# Fitting a nanobody to a bacterial ester cyclase

This site on a bacterial ester cyclase poses a mixed chemical problem. Acidic side chains, which prefer to stay in water, share the surface with aromatic rings and small helix residues, and a binder has to accommodate them all. All structures and binding effects here are computed predictions, with no experimental measurements behind them.

The target sequence: MSEAELRDFFQRYIDALNAHAFHRMTEFVHDELVMNGDPVTRKDIIAAMEGHTDAVPDFTWRVKDLAVDGDRVAARLFNRGTPAKEWFGVLPTGATIEYAEYAFHKVRDGRFYEMNYLIDTQAVERQLAV

The starting nanobody: QVQLQESGGGLVQAGGSLRLSCTTSGFIDNIFGISWFRQAPGEEREFVGAIWRVTSKIDYADSVKGRFTISRDNAKNTFYLQMNSLKTEDTAVYYCAKALSPGTDVRSGGNKYWGQGTQVTVSS

The two are predicted to dock like this:
């Protein structure tokens, strides 16, 4: 996959996430893959995303920076949402929560086979505590 | 490759104590929360308690409140269930489970990665 193709692939992936069209993960992730060192399935990822947006119906992922090298994508994301249900063990207050996410993903045969991410957990904790 | 492993189960007399361990092999930042469940023969899995990583909030089922304590050792990627004042009704296979997302209902069996379980048997 060329650099331009991988940038387009990542943007289409984020567009699918922001549409909350998680059934479209068949286009972006393999049936089995590794996420943060854990073996997972596409079904696990879909279920996690559905649970996340059930709790935070207005959740969005926004690409702030994107770098591509070979089969690898590095992204800095800005995530935002207003919880409507318990989220991270905290009942909703009506506050909108904003935080950075950093991702380093690998593509093989046109789909992610390895996904790595970290979120700014201190920012999330501070915003939920108030 | 096993990502969650329970240990510390065994046979104990009523009134006794056991400490279960749940060891994770991944990076600690990929853990939203850890739940403990138990399953007696012929019954559905029952929520025991949970700890959230980010907020450090801990929830317990009413049936174990005051007798069981959940704790965490970040240096060892390990979560503990300290079970005191054990009753014969506590006999079960105990599971730890990792929440798939921050919106996962920790009290339900859905949207979790499960360990293989450890047997706890409480004799009278």
């Amino acid at each position: 996959m060329s650099e331009a193709e991988l940038r387009d692939f990542f943007q289409r992936y984020i567009d699918a996430l922001n549409a909350h069209a998680f059934h479209r993960m068949t286009e972006f992730v393999h049936d089995e893959l590794v996420m943060n060192g854990d073996p997972v399935t596409r079904k696990d990822i879909i279920a996690a995303m559905e649970g996340h947006t059930d709790a935070v119906p207005d959740f969005t992922w926004r690409v702030k920076d994107l770098a591509v090298d070979g089969d690898r994508v590095a992204a800095r994301l800005f995530n935002r949402g207003t919880p409507a249900k318990e989220w991270f063990g905290v009942l909703p207050t009506g506050a909108t929560i904003e935080y950075a996410e950093y991702a380093f993903h690998k593509v093989r045969d046109g789909r992610f086979y390895e996904m790595n991410y970290l979120i700014d957990t201190q920012a999330v904790e501070r915003q939920l505590a108030v | 490759q096993v990502q969650l492993q329970e240990s510390g189960g065994g046979l104990v007399q009523a009134g006794g104590s056991l400490r279960l361990s749940c060891t994770t092999s991944g990076f600690i930042d990929n853990i939203f929360g850890i739940s403990w469940f138990r399953q007696a023969p012929g019954e559905e899995r029952e929520f025991v308690g949970a700890i959230w990583r980010v907020t450090s909030k801990i929830d317990y089922a009413d049936s174990v409140k005051g007798r069981f304590t959940i704790s965490r050792d970040n240096a060892k990627n390990t979560f503990y269930l300290q079970m005191n004042s054990l009753k014969t009704e506590d006999t079960a296979v105990y599971y730890c489970a990792k929440a798939l997302s921050p919106g996962t209902d920790v009290r339900s069996g859905g949207n979790k990665y499960w360990g293989q379980g450890t047997q706890v048997t409480v004799s009278s």

Numbering runs sequentially along each chain rather than following an antibody scheme. Each step alters the parent sequence, the best nanobody so far, mostly within its binding loops, CDR1 to CDR3.

## 1. Positions 54, 111 and 112

How do valine 54 to leucine, asparagine 111 to glycine and lysine 112 to phenylalanine look for binding? In CDR2, Val54 rests against target Phe88, Thr121 and Glu125. In CDR3, Asn111 grazes target Ala47 and Lys112 has no steady partner.

They look promising: predicted binding improves, and all three enter the parent sequence. Leu54 keeps target Phe88 and Glu125, while Gly111 and Phe112 only brush the helix around target Asp44. Binder Leu100 gains packing against target Val40 and Asp44, so CDR3 may sit better, but no single substitution can take the credit.

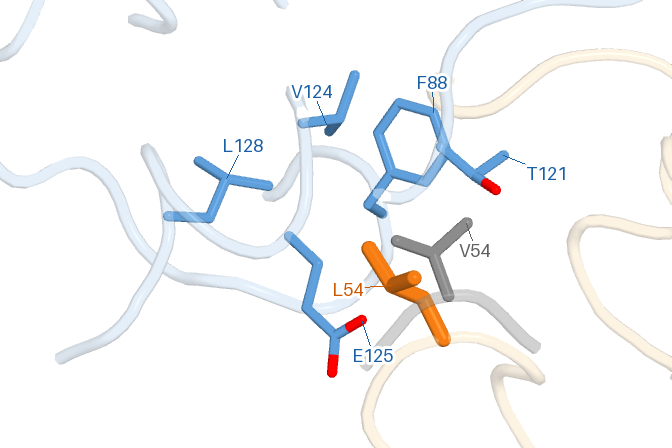
Valine 54 to leucine near target Phe88 and Glu125, with the old side chain gray, the new one orange and target residues blue. Throughout, dashed lines are the polar contacts of just the one model drawn; the description keeps to bonds found in a majority of the models.

## 2. Position 101

Ser101 in CDR3 lies against target Ala48 and hydrogen-bonds to its backbone. Suppose serine 101 to alanine were introduced. What would happen to binding?

It is predicted to weaken, so serine stays. Alanine still touches Ala48 but lacks the hydroxyl, and the lost hydrogen bond is the likely cost.

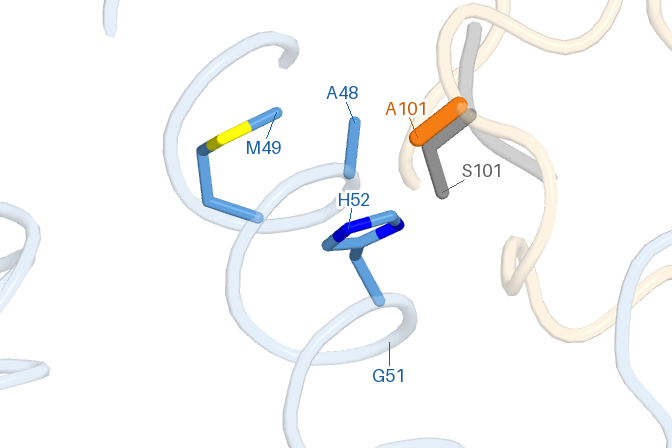
Serine 101 to alanine beside target Ala48 and His52.

## 3. Position 100

Leu100 in CDR3 sits against target Val40 and Asp44. Will leucine 100 to tyrosine let the binder engage more strongly?

No, modelled binding is weaker, and leucine remains. Tyrosine keeps Val40, reaches target Met35 and forms a backbone hydrogen bond to target Tyr117, but loses Asp44. A rigid ring may fit here less comfortably than leucine.

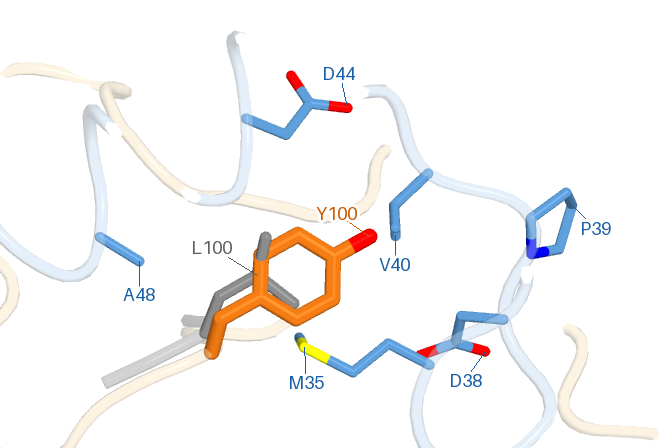
Leucine 100 to tyrosine among target Met35, Val40 and Asp44.

## 4. Position 104

Thr104 in CDR3 only skims target Gly51. How does threonine 104 to valine look?

Predicted binding improves, and valine joins the parent sequence. It lightly touches target Ala48 and Gly51. Trading a hydroxyl for a methyl preserves the shape and probably suits these small, nonpolar helix residues.

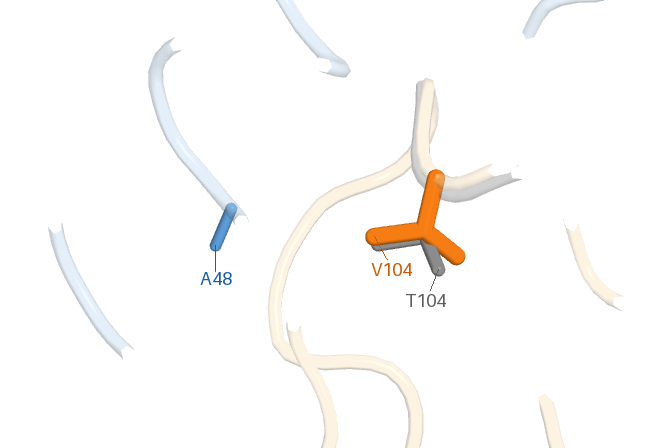
Threonine 104 to valine next to target Ala48.

## 5. Position 101 with Val104 present

Binder Ser101 still hydrogen-bonds to the backbone of target Ala48. What would serine 101 to alanine do in this new parent sequence?

Computed binding weakens again, and serine is retained. Once more the packing survives without the hydrogen bond, which strengthens the case for the hydroxyl.

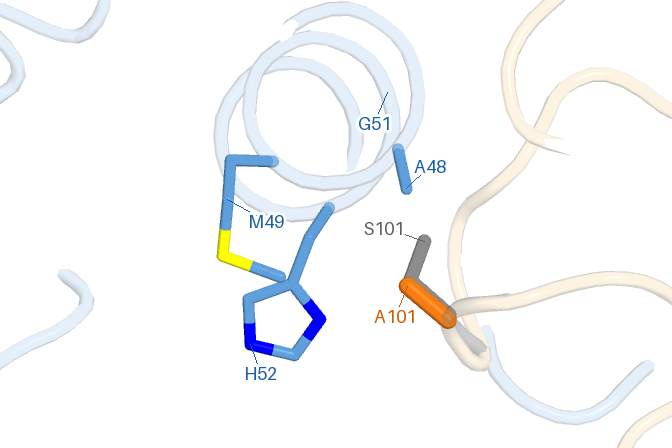
Serine 101 to alanine near target Ala48, Met49, Gly51 and His52.

## 6. Positions 31, 100 and 110

Will isoleucine 31 to valine, leucine 100 to aspartate and glycine 110 to alanine strengthen binding? Ile31 in CDR1 has no steady contact, Leu100 meets target Val40 and Asp44, and Gly110 in CDR3 grazes target Ala47.

No, predicted binding is far weaker, and all three are dropped. Asp100 merely brushes target Tyr117, while Val31 and Ala110 make no lasting contact. Replacing hydrophobic packing with a negative charge near Asp44 is a plausible cause, though this step does not isolate it.

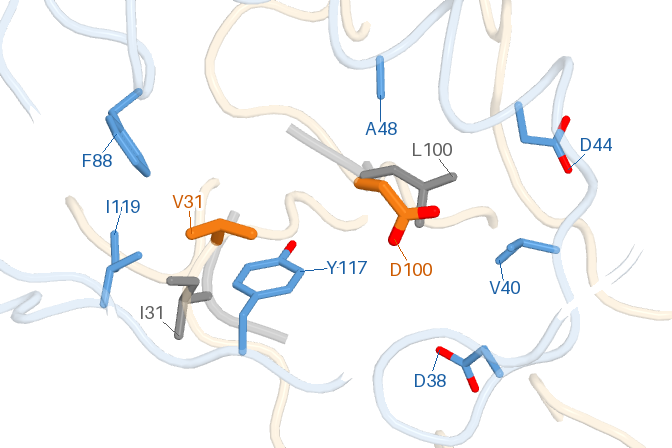
Leucine 100 to aspartate and isoleucine 31 to valine, with target Val40, Asp44 and Tyr117.

## 7. Position 111

Binder Gly111 lightly touches target Asp44, Ala47 and Ala48. How does glycine 111 to lysine look?

It looks very poor: modelled binding deteriorates sharply, so glycine stays. Lysine presses against Ala47, while binder Leu100 loses target Val40 and binder Phe32 loses target Tyr117. A long side chain here probably pushes the nanobody out of position.

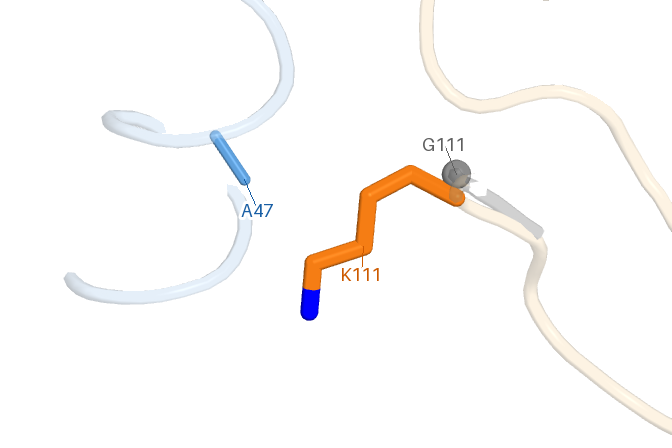
Glycine 111 to lysine by target Ala47, with the old binder overlaid on the new pose.

## 8. A charge at position 101

Suppose serine 101 to aspartate were introduced, replacing the hydroxyl that bonds to target Ala48. What would happen?

Binding is expected to weaken, and the substitution is discarded. Aspartate gains a hydrogen bond to target His52 but loses the one to Ala48, and binder Pro102 loses its packing against His52. The new bond may not repay those losses or the cost of partly burying a charge.

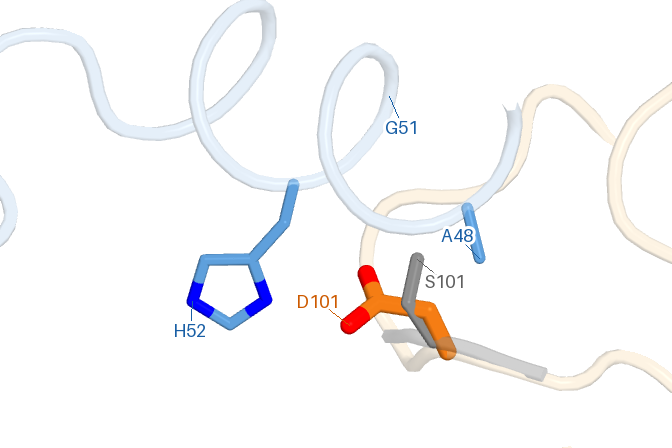
Serine 101 to aspartate beside target Ala48 and His52.

## 9. Position 57

Lys57 in CDR2 forms a salt bridge with target Glu86 and touches target Gly89. Will lysine 57 to tyrosine give a stronger hold?

No, the predicted hold is weaker, so lysine remains. Tyrosine keeps the Gly89 contact but cannot form the salt bridge, suggesting that the positive charge matters.

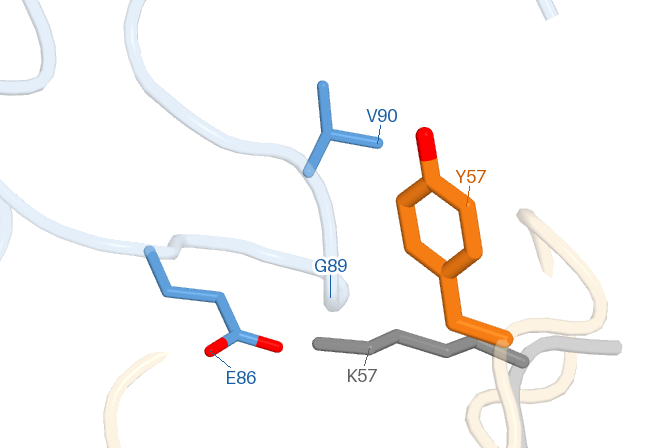
Lysine 57 to tyrosine near target Glu86, Gly89 and Val90.

## 10. Positions 32, 54 and 100

How do phenylalanine 32 to arginine, leucine 54 to phenylalanine and leucine 100 to phenylalanine look together? Phe32 in CDR1 contacts target Phe88 and Tyr117, Leu54 meets target Phe88 and Glu125, and Leu100 covers target Val40 and Asp44.

Predicted binding deteriorates greatly, and none is kept. The complex cannot be modelled reliably, so there are no new contacts to interpret. Adding charge and bulk at these packing positions may be too disruptive.

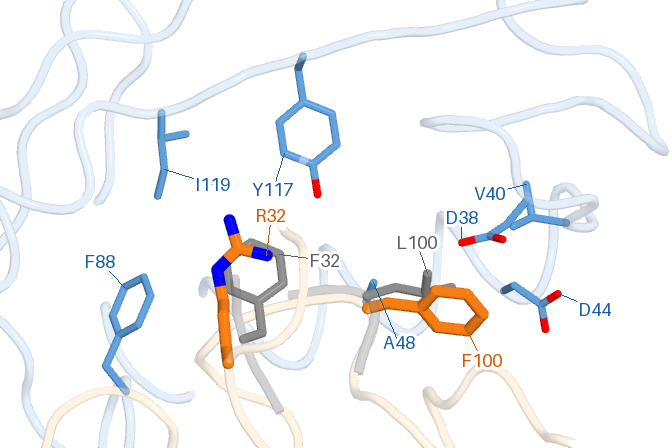
Leucine 100 to phenylalanine and phenylalanine 32 to arginine, with target Val40, Asp44, Phe88 and Tyr117.

## 11. Position 98

Lys98 in CDR3 forms a salt bridge with target Asp38. Suppose lysine 98 to glutamate were introduced. How would binding respond?

Little change is predicted, and the parent sequence stands. Glu98 puts a negative charge near Asp38, while binder Asn30 gains contact with target Leu118. The contacts do not readily explain this tolerance.

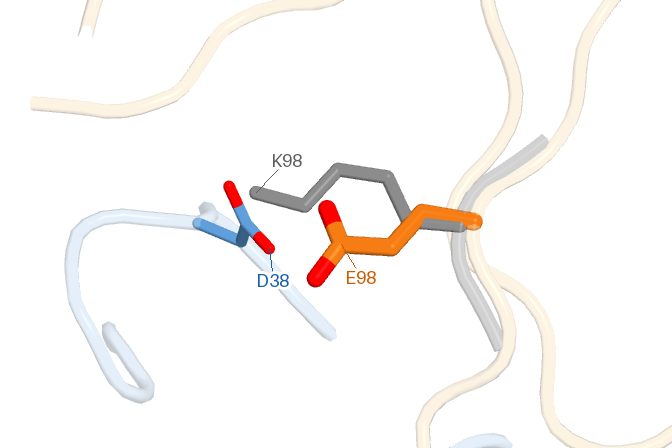
Lysine 98 to glutamate opposite target Asp38.

## 12. Positions 52, 101 and 113

Will tryptophan 52 to tyrosine, serine 101 to leucine and tyrosine 113 to phenylalanine tighten binding? Trp52 in CDR2 covers target Phe88 and Gly89, Ser101 bonds to target Ala48, and Tyr113 in CDR3 lies against target Asp38 and Pro39.

No, computed binding is weaker, and the set is dropped. Tyr52 adds a hydrogen bond to target Glu86, Leu101 reaches target Met49 and Tyr117, and Phe113 reaches target Val40. However, the bond to Ala48 disappears, as does the backbone hydrogen bond between binder Pro102 and target Phe88. Those losses may outweigh the gains.

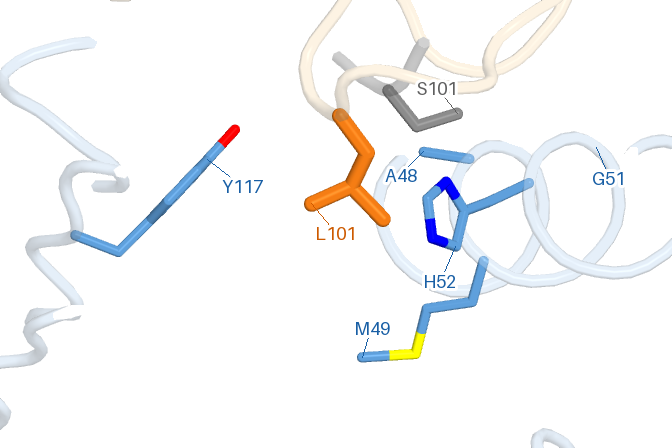
Serine 101 to leucine among target Ala48, Met49 and Tyr117.

## 13. Position 52

Binder Trp52 spans target Phe88 and Gly89. How does tryptophan 52 to phenylalanine look?

It looks poor: modelled binding deteriorates, and tryptophan stays. The smaller ring keeps Gly89 but loses Phe88, so tryptophan's broad face probably covers this target loop better.

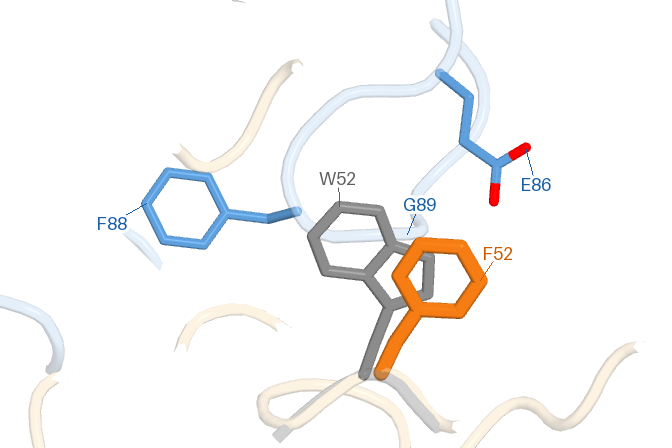
Tryptophan 52 to phenylalanine beside target Phe88 and Gly89.

## 14. Position 110

Binder Gly110 makes only glancing contact with target Ala47. What would happen if glycine 110 to lysine were introduced?

Binding is predicted to improve, and lysine enters the parent sequence. It too only grazes Ala47, so direct contacts do not explain the gain. Longer-range attraction to the acidic surface is one possibility.

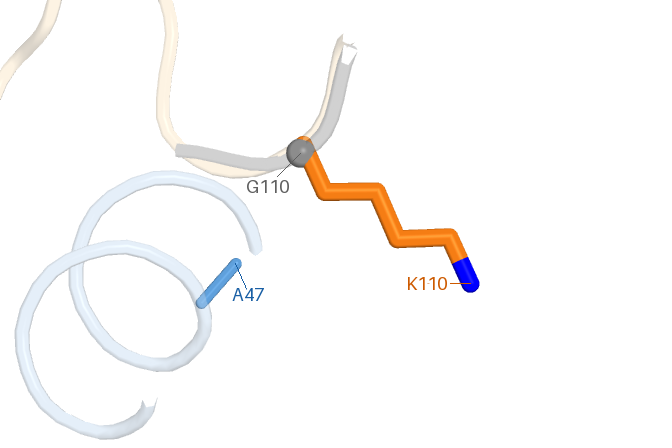
Glycine 110 to lysine near target Ala47.

## 15. Positions 32, 101 and 106

Will phenylalanine 32 to tyrosine, serine 101 to glycine and valine 106 to threonine let the binder engage more strongly? Phe32 now rests on target Phe88, Ser101 bonds to target Ala48, and Val106 in CDR3 has no steady partner.

No, predicted binding is about as strong, and the parent sequence is unchanged. Tyr32 adds a hydrogen bond to target Tyr117, Gly101 loses the one to Ala48, and Thr106 remains unengaged. Gain and loss may cancel, though the effects cannot be separated.

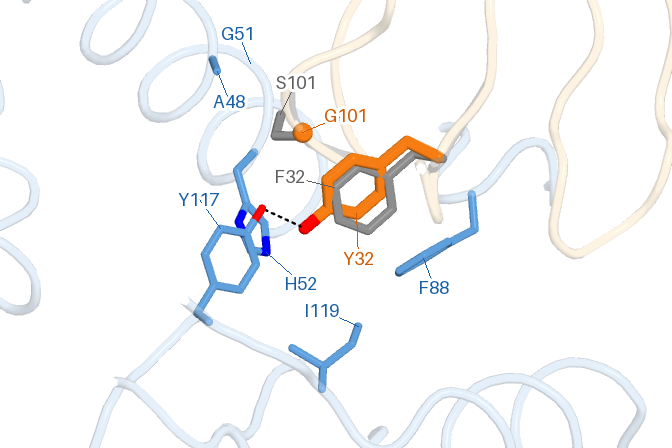
Phenylalanine 32 to tyrosine and serine 101 to glycine, with target Ala48, Phe88 and Tyr117.

## 16. A longer side chain at position 104

Binder Val104 now sits against target Ala48. How does valine 104 to methionine look?

Computed binding deteriorates, so valine is kept. Methionine touches the same residue and finds no new partner, so its flexible chain may cost more to hold in place.

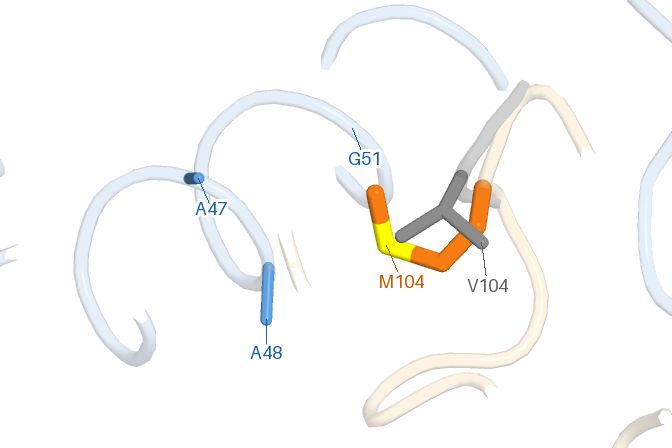
Valine 104 to methionine near target Ala47, Ala48 and Gly51.

## What this target wants

The best design comes from step 14: QVQLQESGGGLVQAGGSLRLSCTTSGFIDNIFGISWFRQAPGEEREFVGAIWRLTSKIDYADSVKGRFTISRDNAKNTFYLQMNSLKTEDTAVYYCAKALSPGVDVRSGKGFYWGQGTQVTVSS

It carries Leu54, Val104, Lys110, Gly111 and Phe112. Its predicted binding is far better than the starting nanobody's, and its interface is modelled with confidence.

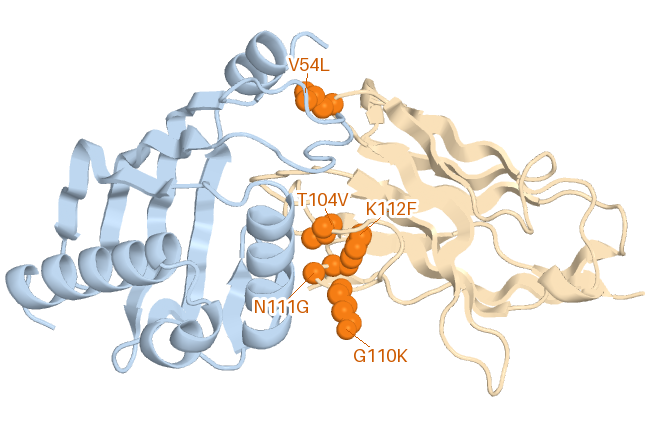
The final complex, with the target pale blue, the binder pale orange and side chains that differ from the start as orange spheres.

Around target Phe88, the predictions favor hydrophobic cover from binder Phe32, Trp52, Leu54 and Pro102, with tryptophan preferred over a smaller ring at 52. Pro102 also supplies a backbone hydrogen bond, and binder Lys57 offers a positive charge to target Glu86.

Along the helix bearing target Ala48, they favor compact CDR3 side chains: aliphatic Leu100, hydrogen-bonding Ser101, nonpolar Val104 and tiny Gly111. Lysine is favored at binder position 110 for uncertain reasons, while the salt bridge from binder Lys98 appears dispensable.

They disfavor a ring or a negative charge at binder position 100, lysine at 111, methionine at 104, and losing the Ser101 hydroxyl without compensation.